# Swap by swap: a minibinder for a TipAS domain protein

The target is the TipAS antibiotic-recognition domain-containing protein from Rhodoplanes elegans.

Target sequence: MFEAIRRHRLAHYAFLAARHVSDEATSGEMTAPDPSLHVLDLERAAVAAAWDMLAAPPASPGGLSALVDYAGEFVEKGYDWPTHWETRFYSVVMDAALSWQSRPED

Starting minibinder: NLEELRREIREVLEQIEEFHEEELAFEELIEAAADDDDEDEDEEEENERIMRYFKRTFIRLMKELIHLLKEQRRLQRRAARRR

Structure prediction before any mutation:
Amino acid sequence: MFEAIRRHRLAHYAFLAARHVSDEATSGEMTAPDPSLHVLDLERAAVAAAWDMLAAPPASPGGLSALVDYAGEFVEKGYDWPTHWETRFYSVVMDAALSWQSRPED
Amino acid sequence: NLEELRREIREVLEQIEEFHEEELAFEELIEAAADDDDEDEDEEEENERIMRYFKRTFIRLMKELIHLLKEQRRLQRRAARRR
């Protein structure tokens, strides 16, 4: 879980940095840069990393807590998750909770 | 005790489910209205505030759920040591 969070954080930051550079370049000398292809590639990598965080169920309450804390941090910064990511995230959290809720019967 | 905690967890799960359904319904309304650019900017800003409220509330409830699950595991371990 923590490794997947770290990969997404780095990929998203790389995307934002590339988009920022692209925006500044529009006011300078413009020959025919195509930074939009690079930005799109980084955006796709960030989206893939976001889904990778949800690909494996959390192994422990600590891993789930880290995922939820990170999701909250992302929202507080005003960023958007990929389409339908939050629906899957909801399912991941609920499935883990129901599994743990019913497990301690004796 | 474990039974009271089990009830609290189920109540939080129900709240999360209700908020998720409300958020999805609201997103549908925003998407339908977004095709009409004639809507004023004040309404769009209000919709963004409401969406952020749903997302923040959803995260807060999930954090509460995780807290309760950690407490449940702690009490279960104590009960197992008694046995």

None of these binders has been made or assayed; every structure and outcome is a computed prediction.

## Step 1: R73E

Problem: What does R73E, a charge reversal on the binder's second helix, do?

Solution: It ranks higher and becomes the current lead. Arg73 rests against the target's Pro61, whereas Glu73 only grazes it. However, binder Leu69 now reaches that proline, and a close approach between the negative charges of binder Glu23 and target Glu86 disappears. The benefit may come from these indirect adjustments.

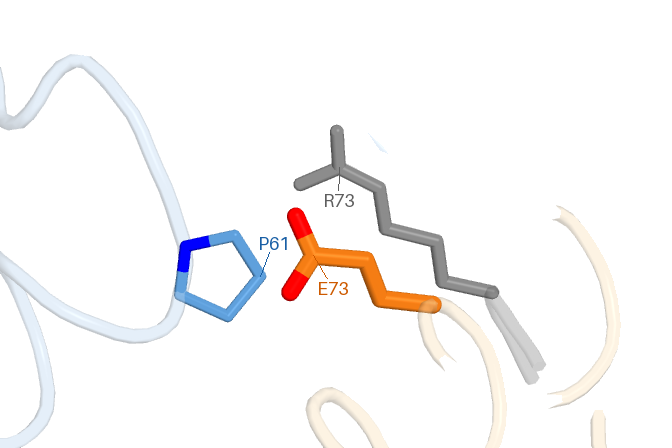
R73E beside target Pro61, with the old side chain in gray, the new one in orange and target residues in blue. Only one of the repeated predictions is pictured each time, with dashes for its possible hydrogen bonds; some don't hold up in repeat predictions, and the text doesn't count them.

## Step 2: Q72E

Problem: How does the neighboring swap Q72E, from amide to acid, fare?

Solution: The predicted effect is negative, so Gln72 stays. Its hydrogen bond to the target's Gln101 dwindles to a glancing contact, and binder Leu69 loses target Pro61. Glutamate has nearly glutamine's shape but lacks its hydrogen-bond donor, which could explain the loss.

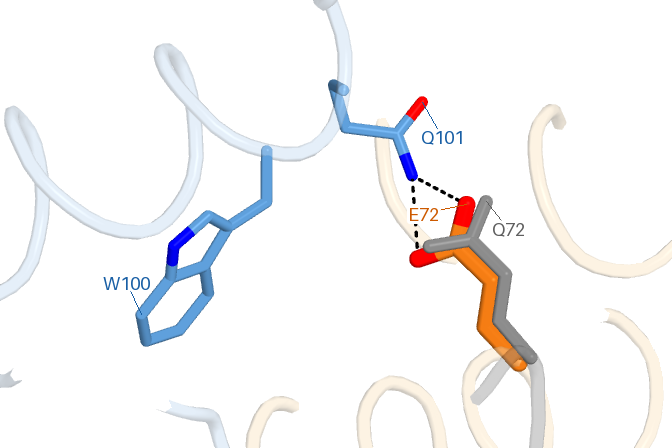
Q72E with target Trp100 and Gln101.

## Step 3: R56D

Problem: What happens when R56D puts a short acid earlier in the second helix?

Solution: The ranking is about the same, and the current lead keeps Arg56. Aspartate gives up the salt bridge to target Glu76 without finding another steady partner, while binder Ile59 loses target Ala71. Apparently neither interaction counts for much.

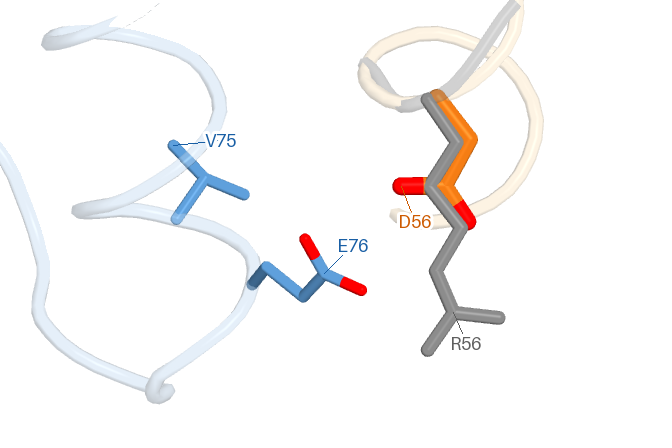
R56D near target Val75 and Glu76.

## Step 4: L65F

Problem: L65F places an aromatic ring midway along the second helix. Which way does the ranking go?

Solution: The design ranks worse and is set aside. Phenylalanine meets target Ala97 just as leucine does, but binder Leu69 loses target Pro61, and binder Gln72 loses its hydrogen bond to target Gln101. The ring's shape may nudge this stretch of helix out of position.

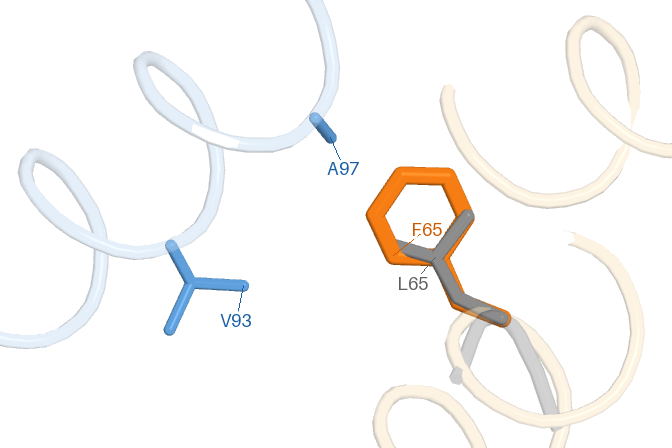
L65F with target Val93 and Ala97.

## Step 5: R10E

Problem: Does reversing a charge on the binder's first helix, with R10E, matter?

Solution: The swap is predicted to be harmless, but offers no gain and is not kept. Neither side chain holds a steady contact with the target, which fits the flat result.

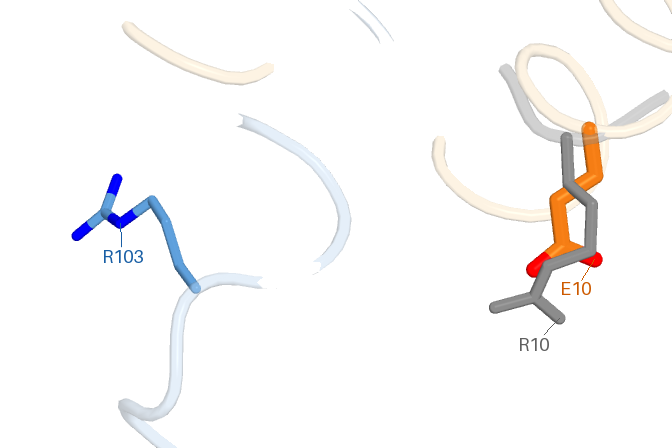
R10E and target Arg103.

## Step 6: E73V

Problem: How does position 73 respond to a small, branched hydrophobic residue, E73V?

Solution: Valine ranks lower, so Glu73 remains. The faint contact with target Pro61 disappears, and binder Leu69 slips off that proline too. Valine may seat this end of the helix less well than a longer, polar side chain.

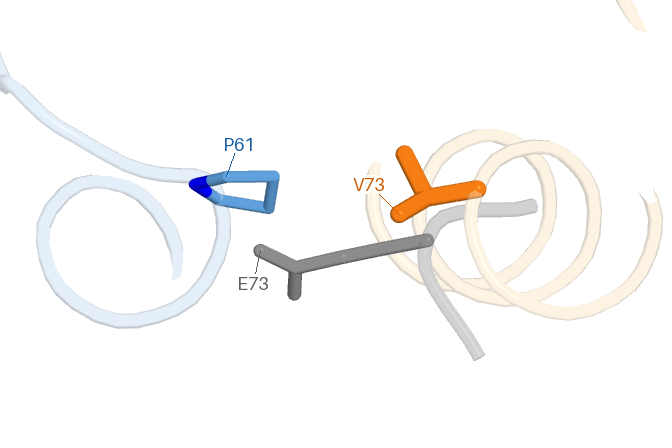
E73V near target Pro61.

## Step 7: L69D

Problem: What follows when L69D trades a second-helix leucine for aspartate?

Solution: The swap is predicted to be very harmful and is dropped. Leu69 nestles among the target's Pro61, Ala97 and Trp100; with aspartate, the binder can no longer be placed on the target with confidence. The likely cause is forcing a charge into a nonpolar patch while removing the side chain that fills it.

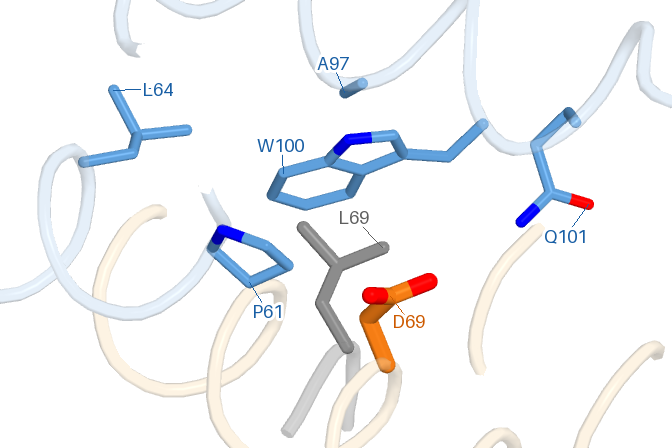
L69D amid target Pro61, Leu64, Ala97, Trp100 and Gln101.

## Step 8: R77K

Problem: R77K exchanges one positive residue for another late in the second helix. What is the result?

Solution: It ranks better, and Lys77 joins Glu73 in the current lead. Neither arginine nor lysine steadily engages the target here, so the contacts do not explain the gain.

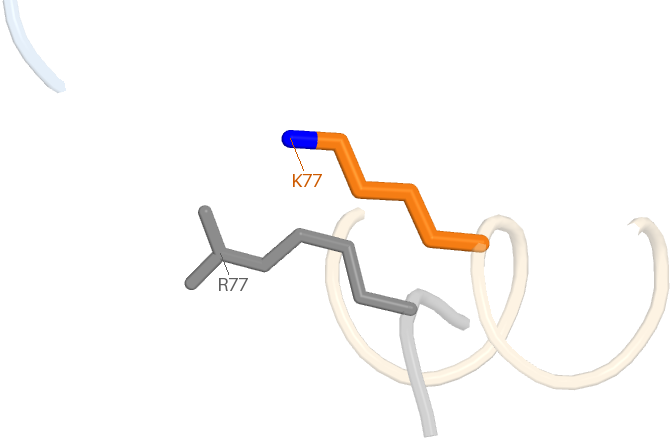
R77K, with no target residue close enough to draw.

## Step 9: H20Y

Problem: What does a larger ring on the first helix, H20Y, change?

Solution: The predicted effect is neutral, and His20 is retained. Both rings lie against target Tyr90, and tyrosine adds a hydrogen bond to target Thr87. That bond may merely replace one with water, leaving little net benefit.

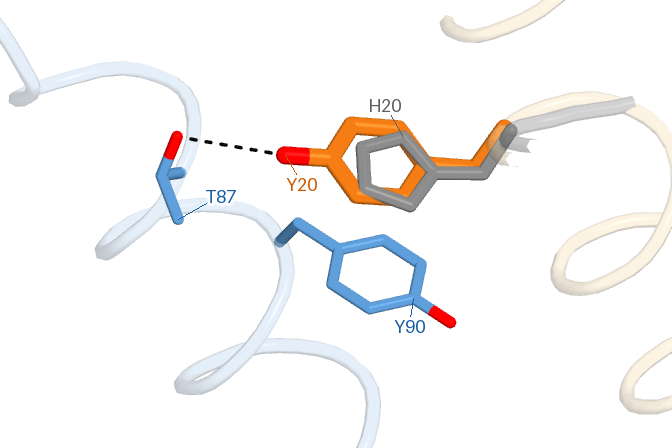
H20Y with target Thr87 and Tyr90.

## Step 10: E73L

Problem: How does leucine do at position 73, in E73L?

Solution: It ranks far lower and is discarded. In the current lead, Glu73 now sits properly against target Pro61. Leucine only brushes the proline, and binder Leu69 again loses hold of it. As with valine, a branched nonpolar residue seems to disturb the local fit, though the contacts do not explain why this drop is larger.

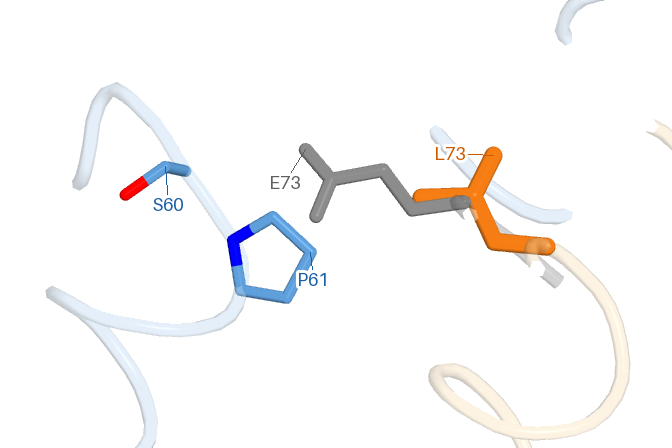
E73L beside target Ser60 and Pro61.

## Step 11: I66T

Problem: I66T makes a central second-helix residue smaller and more polar. How does it rank?

Solution: The predicted effect is positive, and Thr66 enters the current lead. Threonine preserves isoleucine's contacts with target Leu64, Ser65 and Val68. Elsewhere, binder Met62 gains packing against target Tyr90, and binder Lys70 against target Ser65.

There are losses too: binder Lys55 and Ile59 leave target Val75 and Val68, respectively, and binder Lys63 loses its salt bridge to target Asp69. The smaller side chain perhaps lets the helix settle differently, but no single contact can be credited.

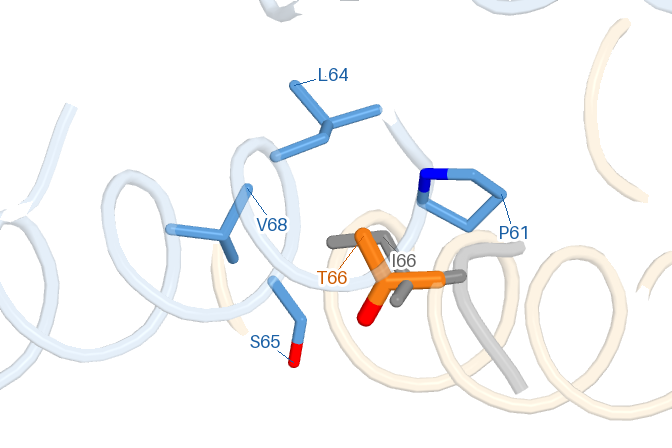
I66T among target Pro61, Leu64, Ser65 and Val68.

## Step 12: R56K

Problem: What if position 56 changes shape but stays positive, through R56K?

Solution: The design ranks level with the current lead, which keeps arginine. Lysine only skims target Val75 and Glu76, losing the salt bridge to the latter. As with aspartate, that bridge looks dispensable.

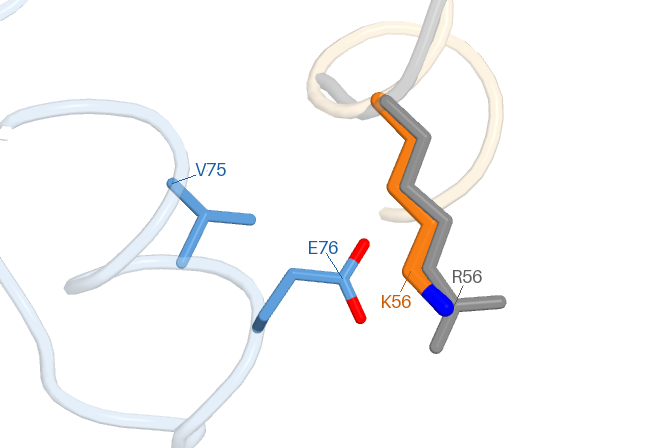
R56K near target Val75 and Glu76.

## Step 13: E73Q

Problem: E73Q removes a charge while keeping the shape. Does the ranking move?

Solution: It holds about steady, and Glu73 stays. Glutamine leans on target Pro61 just as glutamate does. Taken with arginine, valine and leucine, this suggests that the position suits a medium-length polar side chain and does not require a negative charge.

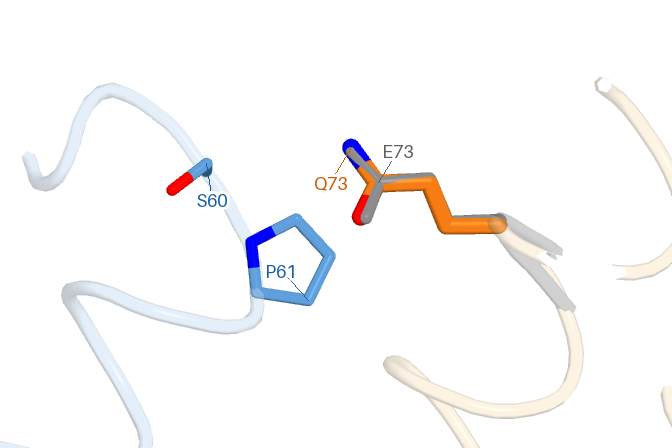
E73Q beside target Ser60 and Pro61.

## Step 14: K55F

Problem: What comes of K55F, which replaces a second-helix lysine with an aromatic ring?

Solution: This swap is predicted to be helpful and is carried forward. Lys55 lies against target Glu86 and forms a salt bridge with it. Phenylalanine forfeits the bridge but still touches Glu86, and also reaches the target's Ala71, Val75, Trp81 and Phe89. Covering this largely hydrophobic pocket probably outweighs the lost charge pair.

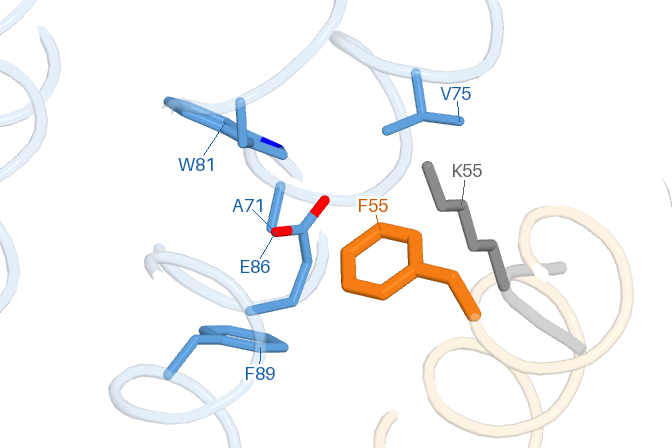
K55F among target Ala71, Val75, Trp81, Glu86 and Phe89.

## Step 15: L65I

Problem: How does L65I, which changes branching but not size, compare?

Solution: Isoleucine ranks worse, leaving Leu65 in place. Leucine touches target Ala97, while isoleucine, branched nearer the backbone, makes no lasting target contact. Together with phenylalanine's result, this suggests that shape matters here beyond hydrophobicity.

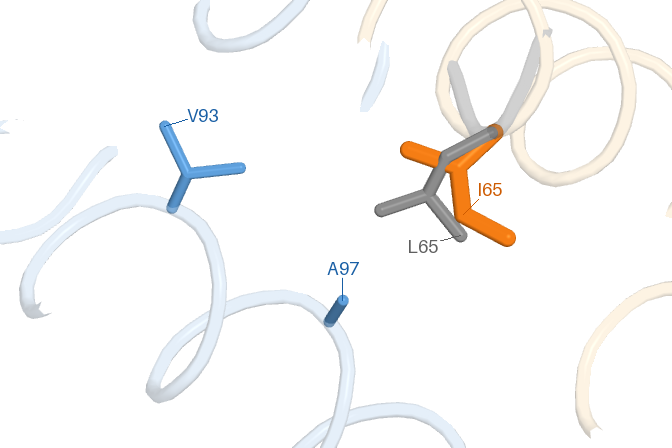
L65I with target Val93 and Ala97.

## Step 16: R56K

Problem: With Phe55 now next door on the binder, how does R56K fare?

Solution: The predicted effect is again neutral, so Arg56 remains. Once more, the salt bridge to target Glu76 gives way to marginal contact with Val75 and Glu76. The neighboring ring does not appear to change this position's tolerance.

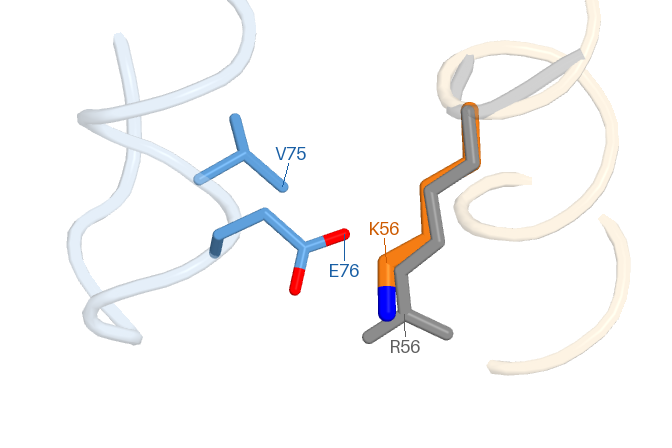
R56K alongside target Val75 and Glu76.

## What this target wants

The best design comes from step 14 and carries K55F/I66T/R73E/R77K. It ranks far higher than the start, and its interface is predicted with confidence.

Final sequence: NLEELRREIREVLEQIEEFHEEELAFEELIEAAADDDDEDEDEEEENERIMRYFFRTFIRLMKELTHLLKEQERLQKRAARRR

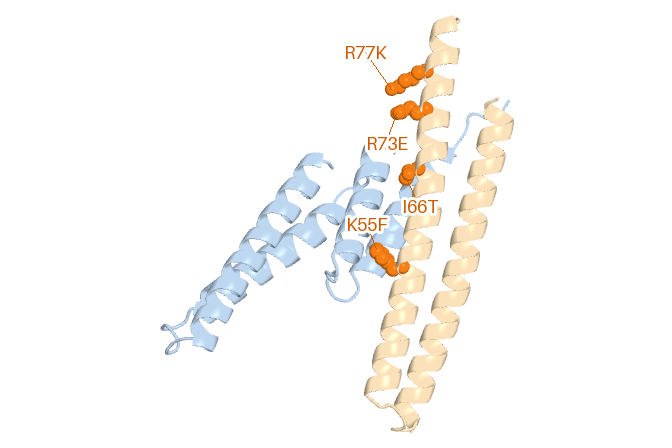
The whole final complex, with the target in pale blue, the binder in pale orange and the side chains changed by K55F/I66T/R73E/R77K as orange spheres.

The predictions favor a largely hydrophobic interface carried by the binder's second helix. They call for an aromatic ring at 55 beside target Trp81 and Phe89, leucine at 65 against target Ala97, and leucine at 69 among target Pro61, Ala97 and Trp100. Binder Phe58, Ile59 and Met62 fill out this face, and the first helix covers target Tyr90 and Met94, though those roles rest mostly on modelled contacts alone.

Polar residues are favored at particular binder positions: a small threonine at 66 by target Leu64 and Ser65, glutamine at 72 to hydrogen-bond with target Gln101, and glutamate or glutamine at 73 beside target Pro61. Lysine is preferred to arginine at 77 for no visible reason, while positions 10, 20 and 56 tolerate the swaps tried.

The predictions argue against aspartate at 69, glutamate at 72, phenylalanine or isoleucine at 65, and valine or especially leucine at 73. Several of these pull binder Leu69 away from target Pro61, a contact that appears more worth protecting than the salt bridges made by binder positions 55, 56 and 63.